Researcher: A cysteine sits among leucines on one helix of our target, a bacterial HPr domain-containing protein.

The target sequence is: MSAAPTVEKQFTVRSELGLHARPAGRLASIAGRFECEITLGRGDEWVSGSSVLSILCLAAIQGTTLRVRAIGADAEQAVMELGALIESEDDEANSGSA

The starting minibinder is: SEEAEESEKRREQMIKNLLIYLADLGIDPEKALEALKKAKKQTKTVKEFKKRAIKIIEKILAAAEAERKKKQKQ

Backbone model:
Amino acid sequence: MSAAPTVEKQFTVRSELGLHARPAGRLASIAGRFECEITLGRGDEWVSGSSVLSILCLAAIQGTTLRVRAIGADAEQAVMELGALIESEDDEANSGSA
Amino acid sequence: SEEAEESEKRREQMIKNLLIYLADLGIDPEKALEALKKAKKQTKTVKEFKKRAIKIIEKILAAAEAERKKKQKQ
Repeated sequence: MSAAPTVEKQFTVRSELGLHARPAGRLASIAGRFECEITLGRGDEWVSGSSVLSILCLAAIQGTTLRVRAIGADAEQAVMELGALIESEDDEANSGSA
Repeated sequence: SEEAEESEKRREQMIKNLLIYLADLGIDPEKALEALKKAKKQTKTVKEFKKRAIKIIEKILAAAEAERKKKQKQ
């Protein structure tokens, strides 16, 4: 294998509903836009970041720690964008005033 | 045991996730629920259940697509 960049970072699911159908679909859609191979890990289990059914079967609930691994030219951006989605809550909690 | 309890919780969460997914696609989840419950009783590990659950959902998605094609002719 060549020296293609590999990026891996850990994120925590924050949504009360967990990584359910809607965020799983968004993860798979976003993952497909990058030019890299993306996998999601729960413990020793790794699944394709492009498979909605496999992501749903991770069964990640609130508080579950997931790792995002990307190999490819845009790996760093992919990991950061997918991680932000994983840690996203389903509302705009930042509605406070300055 | 703790391992058995974790496996049961995870498989229950998988069922919930898959049924919501079908509902979001406009597919009646009742057939899937029956099949997924049967698969859960017939398997002991998360890995085995996951394989069966994915096949069940894939078959249901294929059947739903075939039904859409029939309605397009009317």

How do they meet?

Modeller: The structures and all effects on binding are calculated, with none measured. The binder's first and third helices cover the target's Leu53, Leu56 and Cys57, beside a charged edge formed by its Arg42 and Glu45. Each step mutates the template, the best design so far, and is compared with it.

Researcher: What does E5R do in the binder's first helix?

Modeller: Predicted affinity falls sharply, and the complex can no longer be modelled reliably. Glu5 has no lasting contact with the target, so no lost interaction explains this.

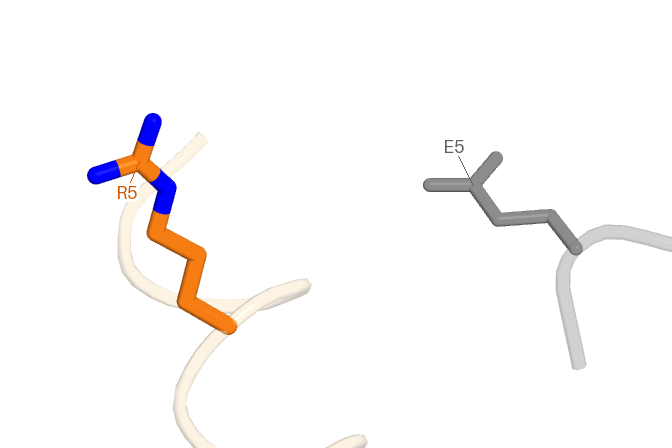
E5R is overlaid on the earlier design's pose with no target residue in range; close-ups show old side chains gray, new ones orange and target residues blue. Throughout, dashed lines are the polar contacts of just the one model drawn; the text follows the consensus of the predictions, so the two can differ.

Researcher: And R10W, further along that helix?

Modeller: The calculation favors it, and it enters the template. Arg10 forms a salt bridge with the target's Glu45, but also brings a positive charge close to Arg42. Trp10 lies against both and against Leu58, keeping the hydrogen bonds to the backbone of Cys57 and Leu58. The binder's Val46 also gains contact with Glu45. A broad, neutral ring probably fills this spot without the repulsion.

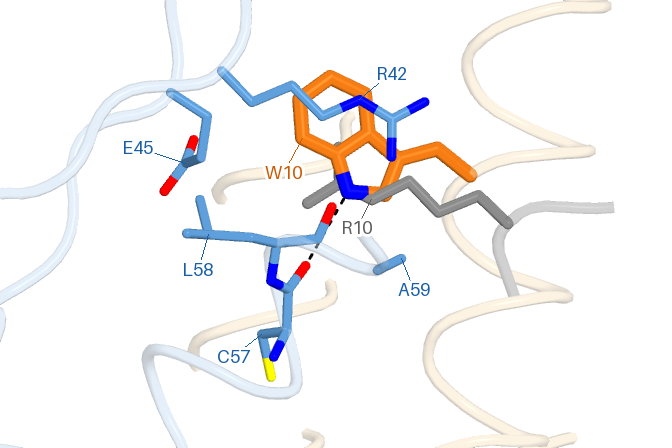
R10W is shown with the target's Arg42, Glu45, Cys57, Leu58 and Ala59.

Researcher: What about I20G+I57M?

Modeller: Predicted affinity rises, so both are carried forward. Binder position 20 stays off the target, while Met57, in the third helix, rests on the target's Leu53 as Ile57 did. Flexible methionine may fit that leucine better, but neither mutation can be credited separately.

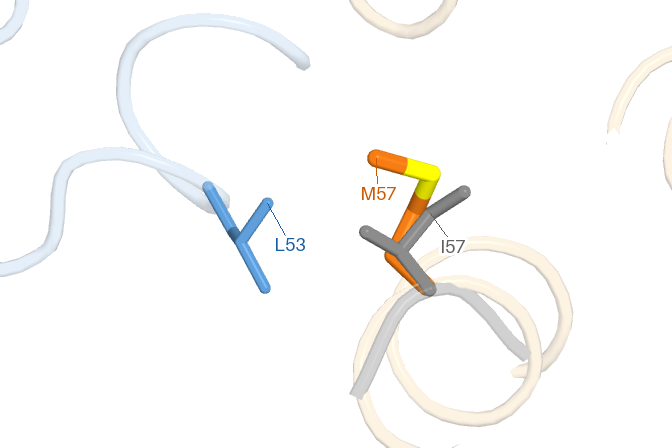
I57M is shown beside the target's Leu53.

Researcher: How does Q13R+D24E fare?

Modeller: The pair is disfavored by the calculation. Arg13 keeps the glutamine's contacts with the target's Ala59 and Ile61. Where Asp24 only grazes the target's Ala21 and Arg22, the longer Glu24 meets the first and forms a salt bridge with the second. Val46 loses Glu45, however, and the new bridge brings no net gain.

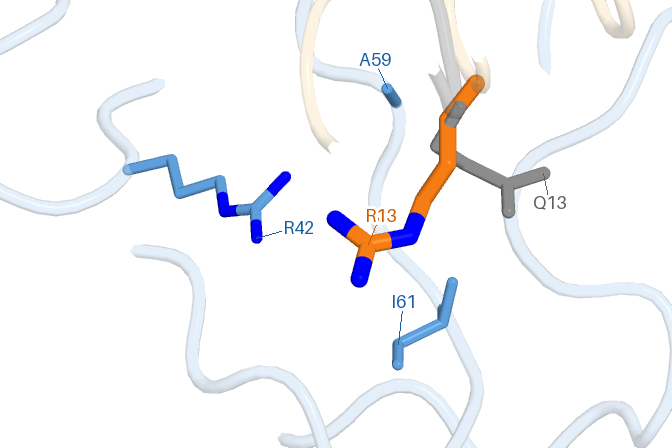
Q13R is shown with the target's Arg42, Ala59 and Ile61.

Researcher: Does K9R, which keeps the charge, matter?

Modeller: Predicted affinity drops. Neither side chain at this first-helix position engages the target, and the binder's Lys50 even adds close contact with Glu45, so the cause is unclear.

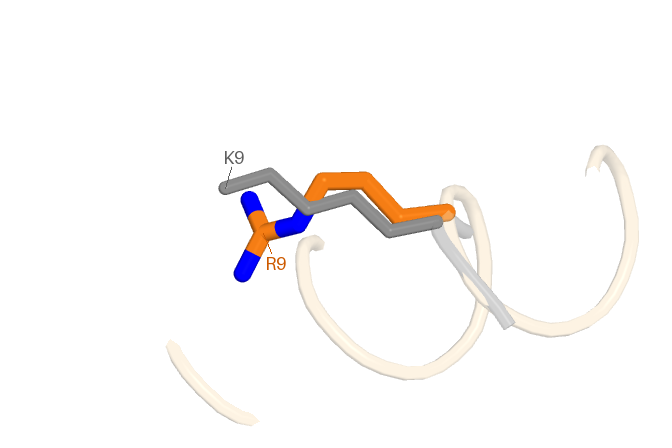
K9R is shown with no target residue near enough to draw.

Researcher: What happens with K41R+K69A?

Modeller: The calculation disfavors it. These positions, in the binder's second and third helices, make no sustained target contact before or after, so the interface offers no explanation.

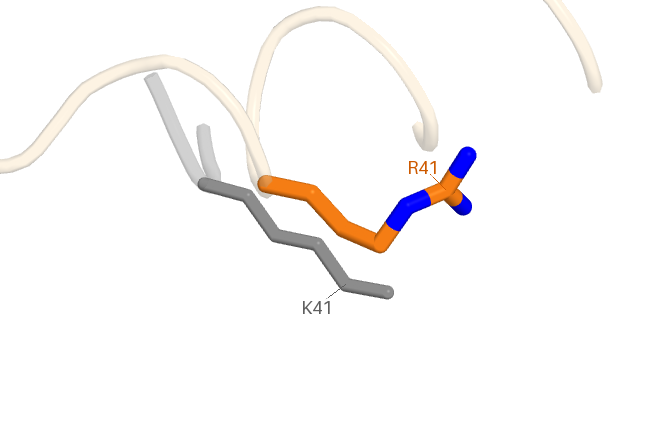
K41R is shown with no target residue in range.

Researcher: And L61K in the third helix?

Modeller: Predicted affinity is essentially unchanged, and the template keeps leucine. Leu61 touches the target's Leu53, whereas lysine does not, which suggests that this hydrophobic contact is dispensable.

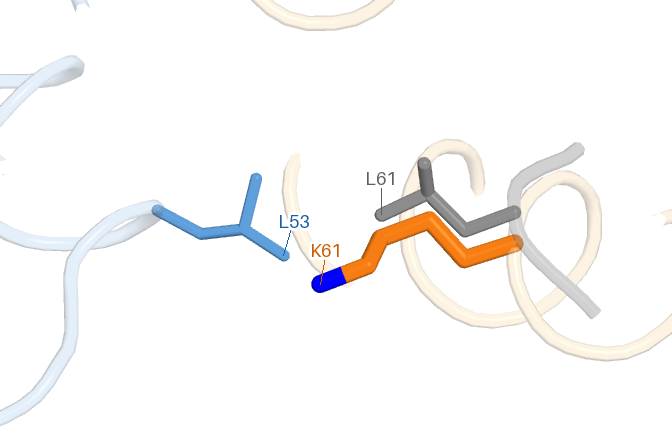
L61K is shown beside the target's Leu53.

Researcher: What does Q13R do alone?

Modeller: It lowers predicted affinity. Gln13 lies against the target's Ala59 and Ile61. Here arginine retains only Ile61 and comes near Arg42. Repulsion may contribute, although that close approach is absent when Glu24 accompanies it.

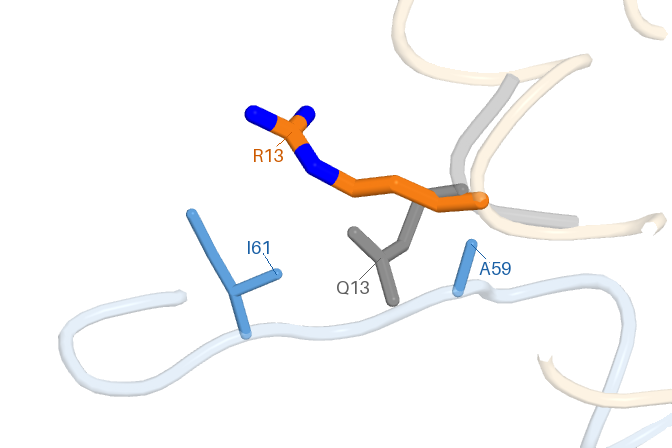
Q13R is shown with the target's Ala59 and Ile61.

Researcher: How about W10R+M14A?

Modeller: Predicted affinity falls. Arg10 regains the Glu45 salt bridge, but sits near Arg42 again and loses both the packing against Leu58 and the hydrogen bond to Cys57. Met14 rests on Cys57, which Ala14 merely brushes. The binder's Val46 and Ile54 also lose Glu45 and Cys57, respectively. This step alone cannot apportion the loss.

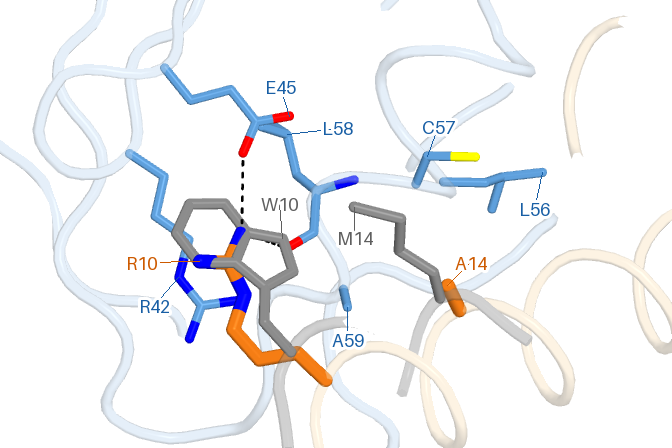
W10R+M14A is shown with the target's Arg42, Glu45, Leu56, Cys57, Leu58 and Ala59.

Researcher: What comes of E6R?

Modeller: It is strongly disfavored by the calculation, leaving no dependable binding arrangement. Glu6, in the first helix, forms a salt bridge with the target's Arg42. Reversing its charge plausibly turns attraction into repulsion, though there is no reliable structure to confirm that.

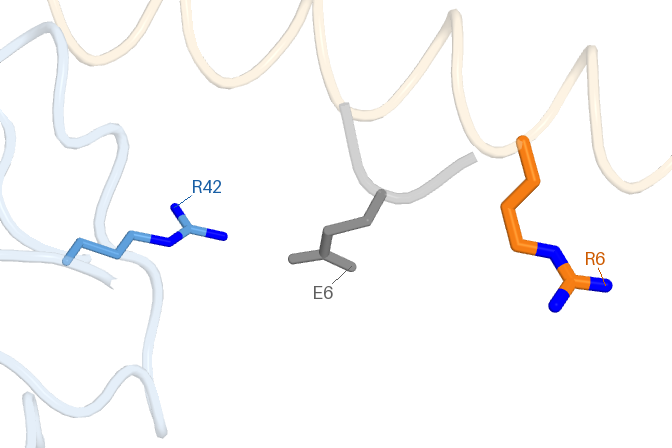
E6R is overlaid on the earlier design's pose beside the target's Arg42.

Researcher: And A39I in the second helix?

Modeller: Predicted affinity falls steeply, and the binder's placement becomes uncertain. Ala39 does not engage the target. A bulkier, branched side chain might disturb the binder's own fold, but that is conjecture.

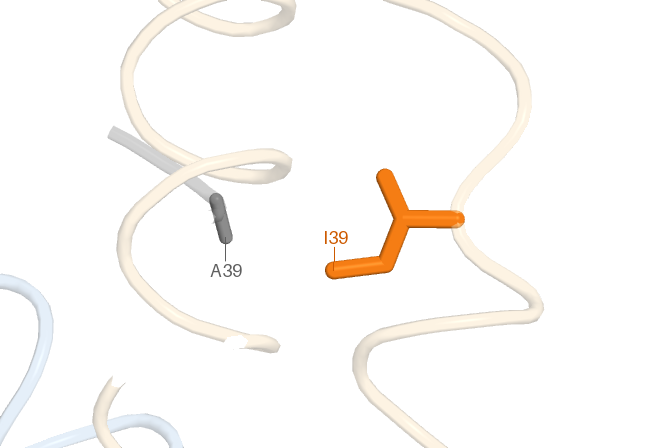
A39I is overlaid on the earlier design's pose, with no target residue in range.

Researcher: What is the result of E6Q+E58Y?

Modeller: Predicted affinity goes down. Neutral Gln6 gives up the salt bridge to Arg42, while the binder's Tyr58 settles against the target's Leu53, which Glu58 hardly reaches. Together with E6R, this suggests that the negative charge matters, though the tyrosine's own effect is not isolated.

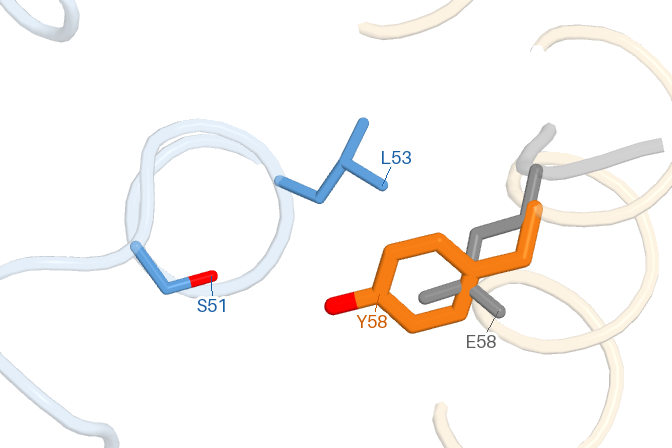
E58Y is shown with the target's Ser51 and Leu53.

Researcher: What about Q13R+L61M?

Modeller: The calculation disfavors the combination. Arg13 still meets the target's Ala59 and Ile61, and Met61 takes over the leucine's contact with Leu53. The contacts reveal no cause, but Q13R is the likelier source, being disfavored alone.

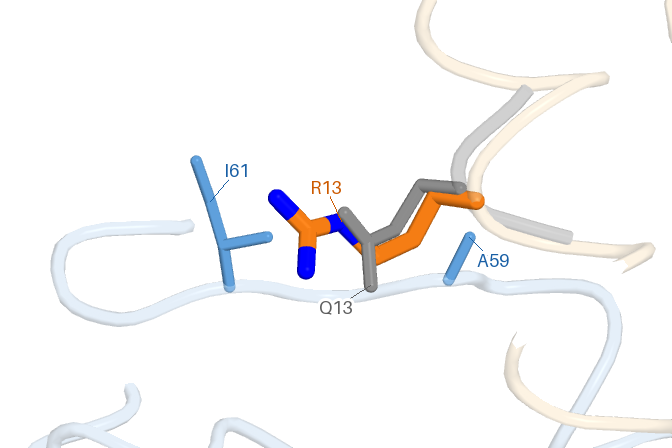
Q13R is shown beside the target's Ala59 and Ile61.

Researcher: And M14A by itself?

Modeller: Predicted affinity holds about level, and Met14 stays in the template. Alanine still touches the target's Cys57 here. The binder's Trp10 gains Ala59, and its Ile54 trades Cys57 for the target's Ser54. Neighbors seem to accommodate the smaller residue, which points to W10R as the main cost in the earlier pair.

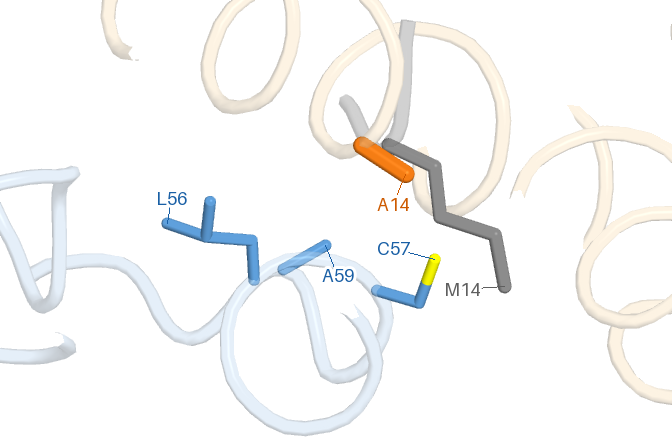
M14A is shown with the target's Leu56, Cys57 and Ala59.

Researcher: How does the hydrophobic mutation Q13I compare?

Modeller: Predicted affinity declines. Isoleucine keeps the contacts with the target's Ala59 and Ile61, but Trp10, one turn away, loses Glu45 and both backbone hydrogen bonds. The branched side chain may unsettle that neighbor.

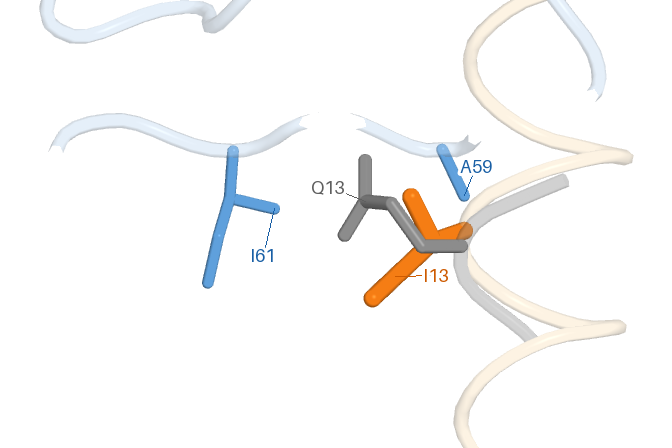
Q13I is shown with the target's Ala59 and Ile61.

Researcher: What does M14Q+K47E do?

Modeller: It is disfavored by the calculation. Gln14 keeps the methionine's contact with Cys57, adds a hydrogen bond to its backbone and reaches Ala59. In the third helix, Lys47 lies against the target's Glu45, so Glu47 puts two negative charges together. That repulsion is a plausible cause, though the mutations are not separated.

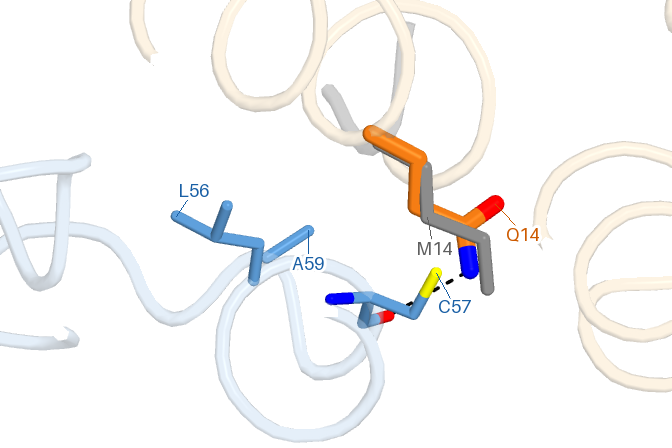
M14Q is shown with the target's Leu56, Cys57 and Ala59.

Researcher: And W10L?

Modeller: Predicted affinity falls. Leucine only skims the target's Arg42, Leu58 and Ala59, the tryptophan's backbone hydrogen bonds disappear, and Val46 loses Glu45. Removing the charge is apparently not enough. Leucine lacks both the ring's breadth and a side-chain hydrogen-bond donor.

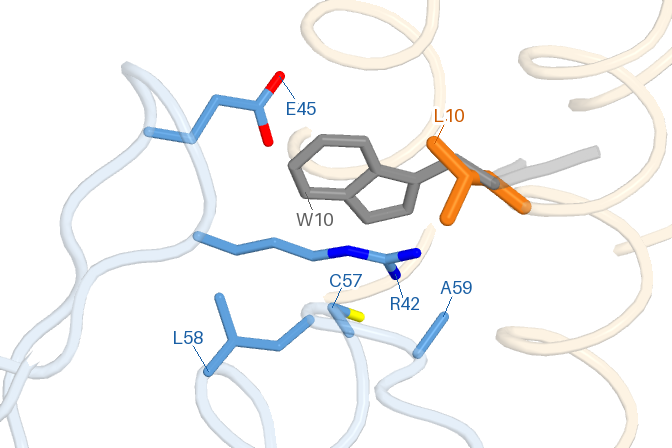
W10L is shown with the target's Arg42, Glu45, Cys57, Leu58 and Ala59.

Researcher: Which design is best overall?

Modeller: The one carrying R10W+I20G+I57M. Its predicted affinity is far above the start's, and its interface is modelled with confidence.

Its sequence is: SEEAEESEKWREQMIKNLLGYLADLGIDPEKALEALKKAKKQTKTVKEFKKRAIKIMEKILAAAEAERKKKQKQ

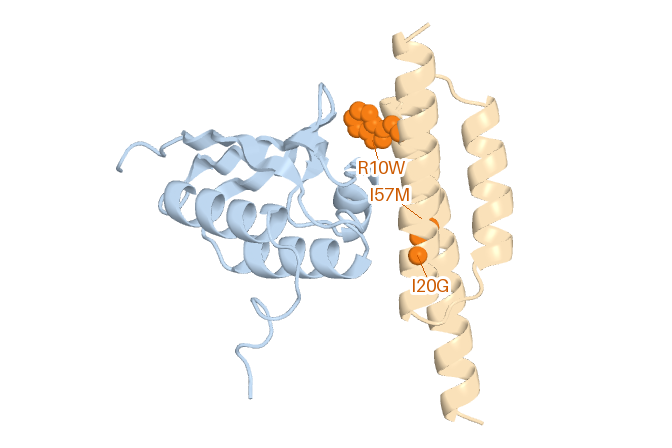
The final complex shows the target in pale blue, the binder in pale orange and the side chains that differ from the start as orange spheres.

Researcher: What does this target want from a binder?

Modeller: At the charged edge, the predictions favor tryptophan at binder position 10, covering Arg42, Glu45 and Leu58 and hydrogen bonding to the target's backbone. They also favor an acidic Glu6 facing Arg42 and, less certainly, a basic Lys47 near Glu45. Beside Ala59 and Ile61, neutral, polar Gln13 is preferred to arginine or isoleucine.

The binder's Leu18, Tyr21, Ile54 and Met57 cover the hydrophobic patch around Leu53, Leu56 and Cys57, while its Asn17 hydrogen bonds to the Leu56 backbone and its Lys50 pairs with Glu45. Of these, only position 57 is varied, and only alongside I20G. Position 14 tolerates alanine, and position 61 lysine.

The predictions argue against like charges near Arg42 or Glu45, and against replacing Trp10 with a smaller aliphatic residue. They also warn against assuming that an added contact helps, or that positions off the interface, such as Glu5 and Ala39, are free to change.